Student: The target is a flavodoxin from Tateyamaria, possibly just one domain of it, and the binder is a nanobody.

Target sequence: MPITPRPAIFCFSKTGHSRRVADAFACRTGADIVQIEVERYRFPLLWIARAIWDVGRKAAPPLLTGNIVPAQRPWIVAAGPVWANEPAPPLRSVLAGLATLEAPVGVLLTCGRSKEQSNSFATCETVLGRPLAACVSIPNDIEDTEDMDVLLSAFASAMTGRSSLGAA

Starting nanobody: EVQLQESGGGLVQAGGSLRLSCAASGSLFSLNAMGWYRQAPGKQREVVAVIDPGGNTHYVDSVKGRFTISRDNAKNTVYLQMNSLKPEDTAVYYCNVVIFRRGVKAEWGKGTLVTVSS

Here is the predicted structure of the unmutated complex.
């Protein structure tokens, strides 16, 4: 019997924060995680300079994992950190690759402290070329707390739309 | 820009009830998930309950079964019904946008103080 495709999370994480949050979200939703890697950021210390340069240029660096997204995903989430009030450059690359698909796209950002992220979300929508289905930010200091759990549950509900026809 | 005004707090004995209201203005309120947060003295602000645009609700374990979040999209208002209040529920309560659709910007309001005496 054919099985419907699972949702997908395309995750870029350099320090582990975004990956831990993406793992928690995947557990809630059954989504597949695709780890995004960028050659430009693999070398110790040098990656910092390259990241600063790429942020300033609003770059979308090439991805090592390729850019193929399965055709039949019910939704897709791009997950990654905020750097300097912008989505990290590899998220630009992911979102640009998703622009050609019709699946709903959400964004899950991690950040150093609780603050408003409308600029980063607006940038993500601009790169995607259409409205995000939903977006949320998770500050690093609430990782592995009930706060994170509640926010991820709400985000999952927003991405699934109405999954609860059989809500009992 | 969304402006938020919380009300309904007060002093209540343990076991009592309160209903908080949060009026939002100038916003795409109906498109966003809204939440209640609280901040006890000396602690970080924490989420308590979230309600999405479709009415689905999410709660932290410490308030499940006691608190009910609801919304009235026609009035741009979010409510928090708090029953069986405990002293550990004492905090300043705030509302805000939790899950964003479109670049909505919202500043924190002044909050509303809830004090639960033992």

Where do they meet?

Tutor: On the target's strand A134 to V136, with neighbouring loops and helices, including the helix carrying V150, A154 and F155. The nanobody uses CDR2, CDR3 and framework residues, numbered sequentially rather than by an antibody scheme. All structures and binding outcomes here are computed, not measured.

Student: Each candidate is compared with the baseline, the best design so far. What's the likely effect of I99F with R101G?

Tutor: Likely a loss in binding. In CDR3, I99 rests on the target's V136, A154 and F155, while R101 hydrogen-bonds to the backbone of A133 and A158. Glycine has no side chain to make those bonds, but the candidate has no reliable pose, so blame is uncertain.

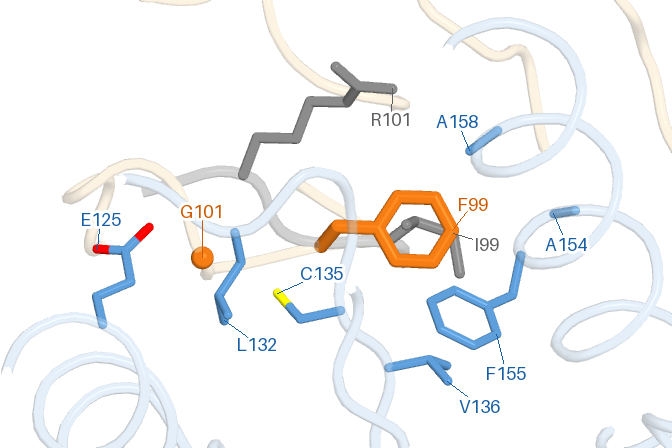
I99F and R101G near target V136, A154, F155 and A158, with old side chains gray, new ones orange and target residues blue. The close-ups each come from a single predicted structure, whose polar contacts are dashed; only those that persist from model to model count as bonds in the text.

Student: True or false: V50L with F100L would outperform the baseline.

Tutor: False, it is predicted to underperform badly. CDR2's V50 touches target V150 and A154. F100 lies against target F121 and pairs its backbone with C135. Both mutations stay hydrophobic, so shape may matter, though no dependable complex emerges to show how.

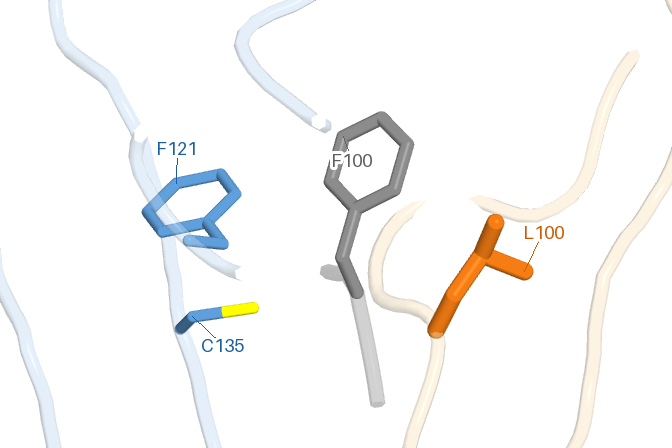
F100L beside target F121 and C135.

Student: Would H58I with F100I be worth keeping?

Tutor: No, predicted binding declines. CDR2's H58 sits on target S153 and A154 and hydrogen-bonds to S157. Isoleucine can supply neither that bond nor a ring against F121. Either could matter, as the candidate's placement is unresolved.

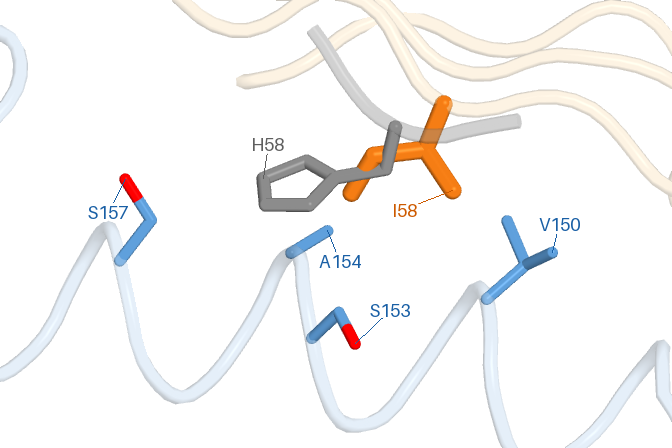
H58I near target S153, A154 and S157.

Student: Does D52G with I99R hold the target more firmly?

Tutor: No, far less firmly in the prediction, with no trustworthy pose. D52 in CDR2 only grazes target S157, whereas I99 occupies a hydrophobic patch. Putting a charge there is the likelier problem.

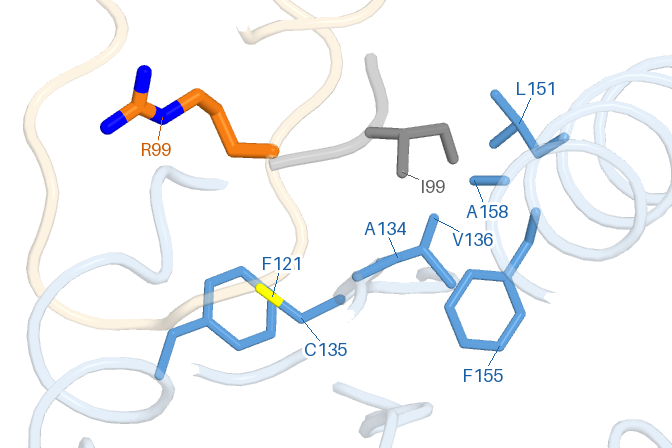
I99R, overlaid on the earlier design's pose, near target V136, L151 and F155.

Student: Suppose V50Y and H58Y are introduced. What happens to binding?

Tutor: It would probably weaken sharply. Both original residues lie against the target helix at A154. Tyrosines may be too bulky there, but without a settled pose that remains a guess.

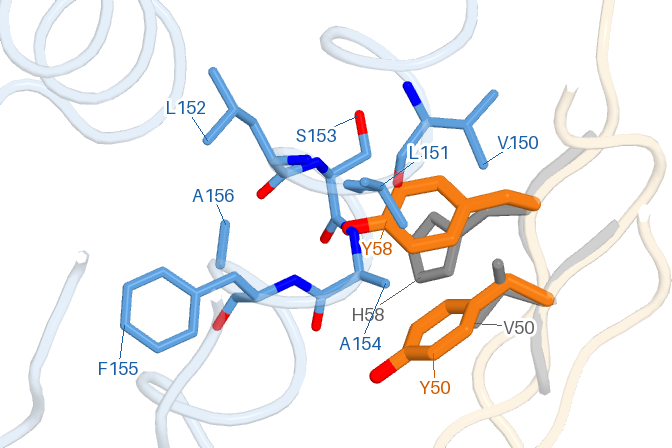
V50Y and H58Y, overlaid on the earlier design's pose, near target V150, S153 and A154.

Student: Is binding diminished by I99F with R101F?

Tutor: No, it is predicted to be about the same, so the baseline stays. The binder shifts: F99 merely brushes target E116, and F101, instead of bonding to the target backbone, takes over the patch of V136, A154 and F155. F100 loses its pairing with C135. Refilling the patch may offset those losses.

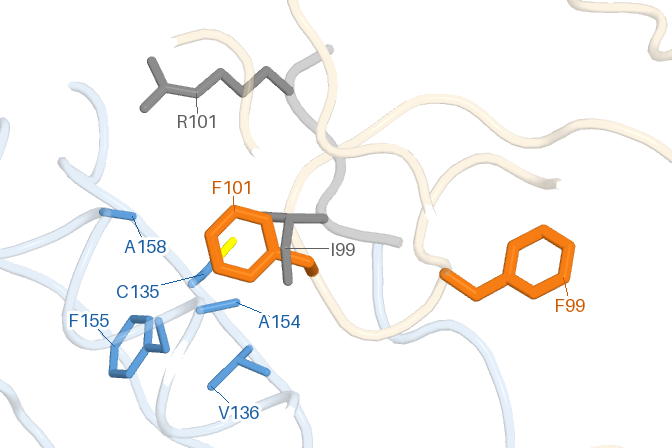
I99F and R101F, with the old binder overlaid on the new pose, near target V136, A154 and F155.

Student: What's the likely effect of I99R with K105G?

Tutor: Likely a large loss, and no clear binding position emerges. CDR3's K105 only skims target E116 and S118. Arginine at 99 has now appeared with different partners and similar results, suggesting the hydrophobic patch tolerates charge poorly.

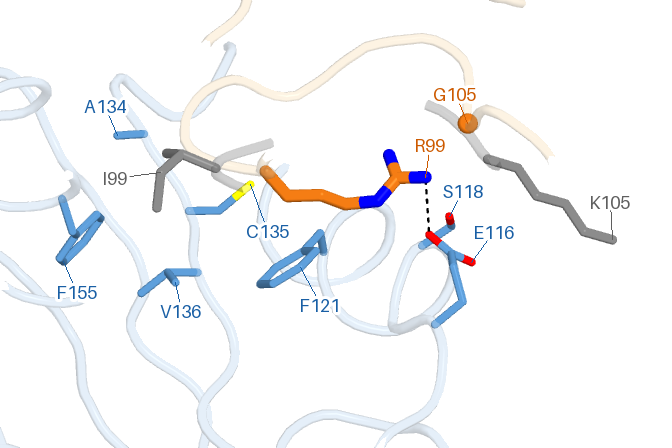
I99R and K105G near target E116, S118, V136 and F155.

Student: True or false: F100R with R101F would outperform the baseline.

Tutor: True, by a wide predicted margin, and it becomes the baseline. R100 keeps the F121 contact and C135 backbone pairing and adds a salt bridge to target E116. Arginine plausibly suits this spot because its long stem can lie against a ring while its charged tip reaches an acid.

F101 trades the old hydrogen bonds for packing on target R162. The binder also gains backbone hydrogen bonds from L31 to R162 and from R102 to L132. Neither mutation can take sole credit.

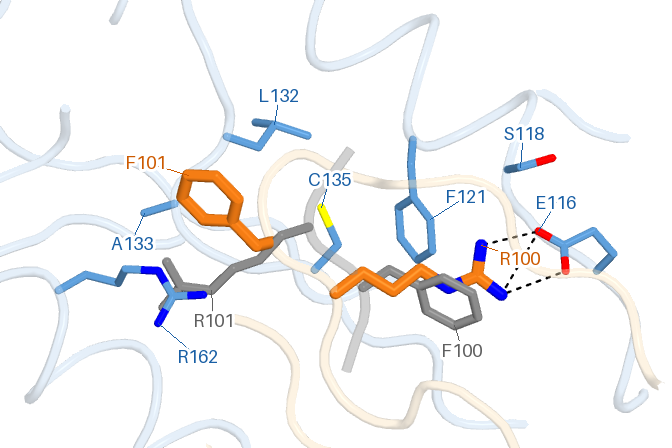
F100R and R101F near target E116, F121, C135 and R162.

Student: From this baseline, would F101Y with R102A be worth keeping?

Tutor: No, predicted binding declines steeply. R102 forms a salt bridge with target E125, touches P131 and pairs with L132's backbone. Alanine cannot make the bridge, and tyrosine adds a hydroxyl to the ring lying on R162. No credible pose emerges to separate these effects.

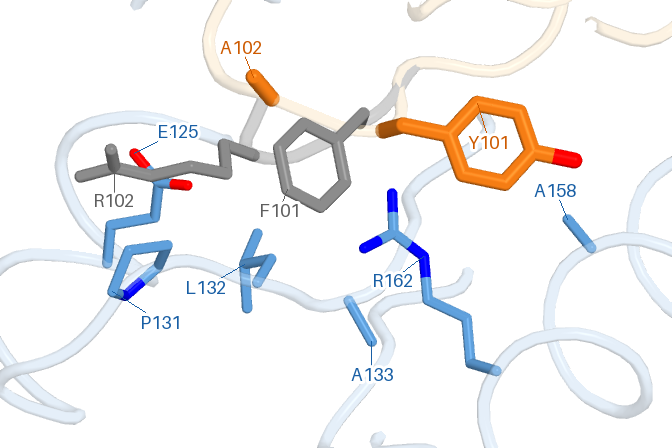
F101Y and R102A near target E125, P131, L132 and R162.

Student: Does H58M with R100L hold the target more firmly?

Tutor: No, it is expected to hold far less firmly, and its docking is uncertain. Methionine replaces the ring against target S153 and A154, and leucine cannot form a salt bridge with E116, a plausible part of the cost.

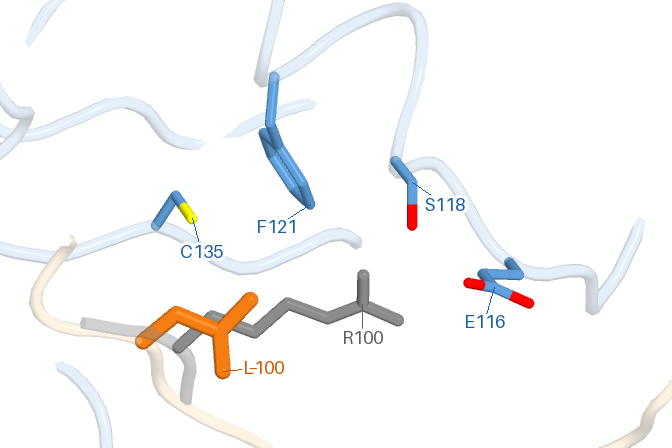
R100L near target E116, F121 and C135.

Student: Suppose V98P and R100H are introduced. What happens?

Tutor: Binding would probably weaken greatly. Proline, like valine at this CDR3 position, makes only glancing contact with target V136 and L151. H100 keeps the F121 contact and C135 pairing but lacks the E116 bridge, and R102's backbone bond to L132 goes too. Histidine is shorter and mostly neutral, and proline may also distort the loop.

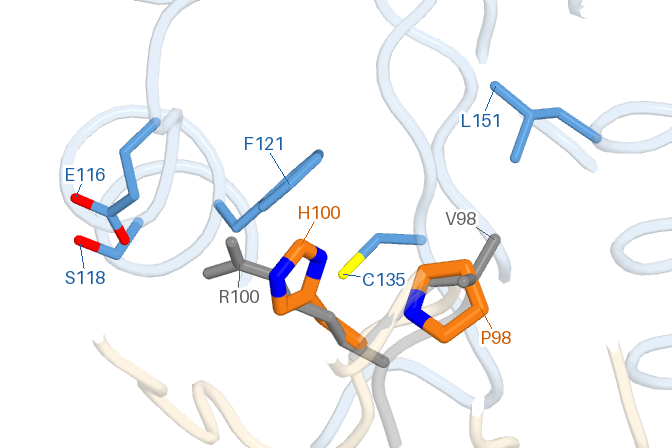
V98P and R100H near target E116, F121, C135 and L151.

Student: Is binding diminished by I99L with G103L?

Tutor: Yes, greatly, in the prediction. L99 stays on the hydrophobic patch but loses target A158. In CDR3, G103 hardly meets F121 and C135, whereas L103 packs against F121, A122 and E125. However, the L31 and R102 backbone bonds vanish, as does K105's contact with target S118. Perhaps the added packing displaces the loop.

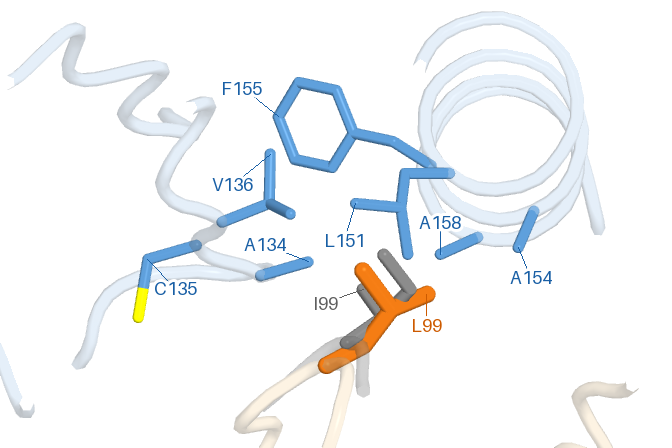
I99L near target V136, A154, F155 and A158.

Student: What's the likely effect of R100F with R102Y?

Tutor: Likely a large loss. The rings keep the packing on target F121 and P131, and the backbone pairings survive, but the salt bridges to E116 and E125 are gone. Smaller contacts change too, including loss of L31's bond to R162. I infer that the charges contribute something packing cannot replace.

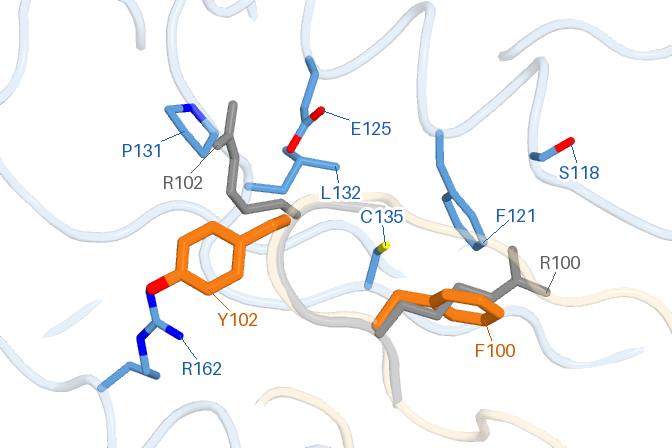
R100F and R102Y near target F121, E125, P131 and C135.

Student: True or false: V98A with R102K would outperform the baseline.

Tutor: False, it is predicted to underperform. A98 remains marginal, like valine. K102 keeps the charge but makes no lasting target contact, giving up E125, P131 and L132, and L31's bond also disappears. Arginine's reach and broad tip may matter, though V98A could contribute.

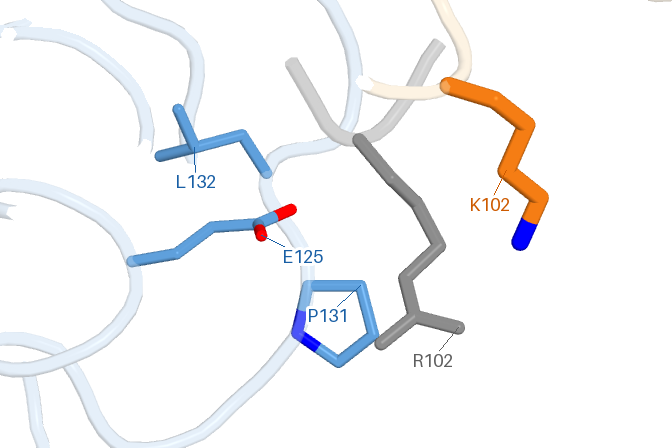
R102K near target E125, P131 and L132.

Student: Would I99L with F101Y be worth keeping?

Tutor: No, predicted binding falls sharply. These alter the side chains on the hydrophobic patch and on target R162. The changes look mild, and with no convincing pose the contacts cannot explain the drop. Each also appears in an earlier losing pair, but never alone.

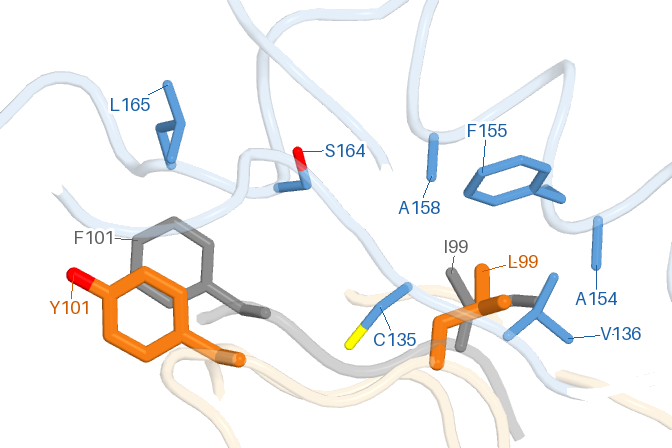
I99L and F101Y near target V136, A154, F155 and A158.

Student: Does G103I with K105T hold the target more firmly?

Tutor: Yes, far more firmly in the prediction, and both mutations are kept. Where glycine offers almost nothing, I103 packs against target S118, F121 and E125. K105 simply leans on S118, while T105 hydrogen-bonds to it and touches E116. R100 gains packing on C135, and F101 on A134 and A158, although L31's bond, V50's contact with V150 and I99's with A158 are lost.

These compact, branched side chains may seat CDR3 more snugly. Since leucine at 103 also adds packing, yet appears in a losing pair, filling that space alone may not suffice.

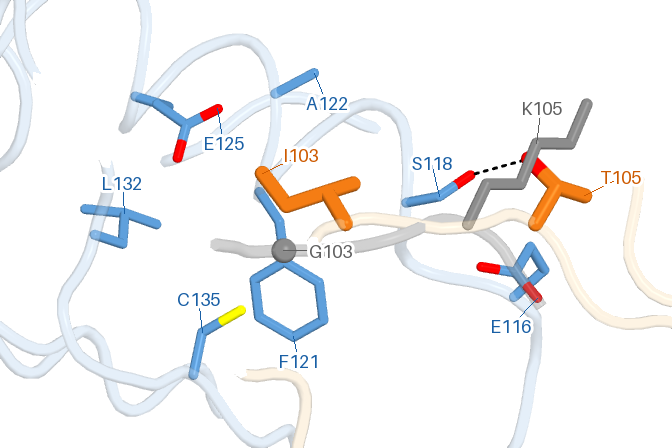
G103I and K105T near target E116, S118, F121 and E125.

Student: Which design is best overall?

Tutor: The one carrying F100R, R101F, G103I and K105T. It has a confidently modelled interface and is predicted to bind far better than the starting nanobody.

Final sequence: EVQLQESGGGLVQAGGSLRLSCAASGSLFSLNAMGWYRQAPGKQREVVAVIDPGGNTHYVDSVKGRFTISRDNAKNTVYLQMNSLKPEDTAVYYCNVVIRFRIVTAEWGKGTLVTVSS

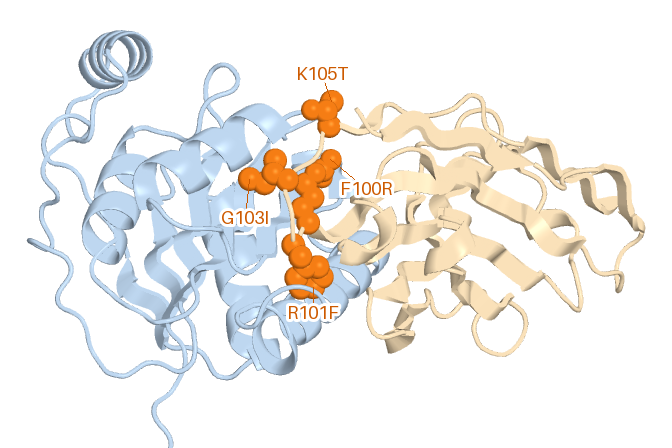
The final complex, with the target pale blue, the binder pale orange and side chains that differ from the start as orange spheres.

Student: So what does this target want from a binder?

Tutor: The predictions favor a CDR3 that pairs its backbone with target C135 and matches the chemistry around it. That means hydrophobic I99 on V136, A154 and F155, long, positive R100 reaching past F121 to E116, and aromatic F101 against A134 and A158. Branched I103 on F121 and a small hydrogen-bonding T105 at S118 are favored as a pair. R102 seems worth retaining, although its E125 bridge is evident only before that pair arrives.

V50 and H58 cover target A154, and framework V47, V60 and D61 support the interface around E146 to L151. The predictions disfavor charge at 99, uncharged replacements for R100 or R102, and tyrosines together at 50 and 58. Even conservative swaps such as I99L, F101Y and R102K deserve caution, though with mutations always paired, these single-position preferences remain inferences.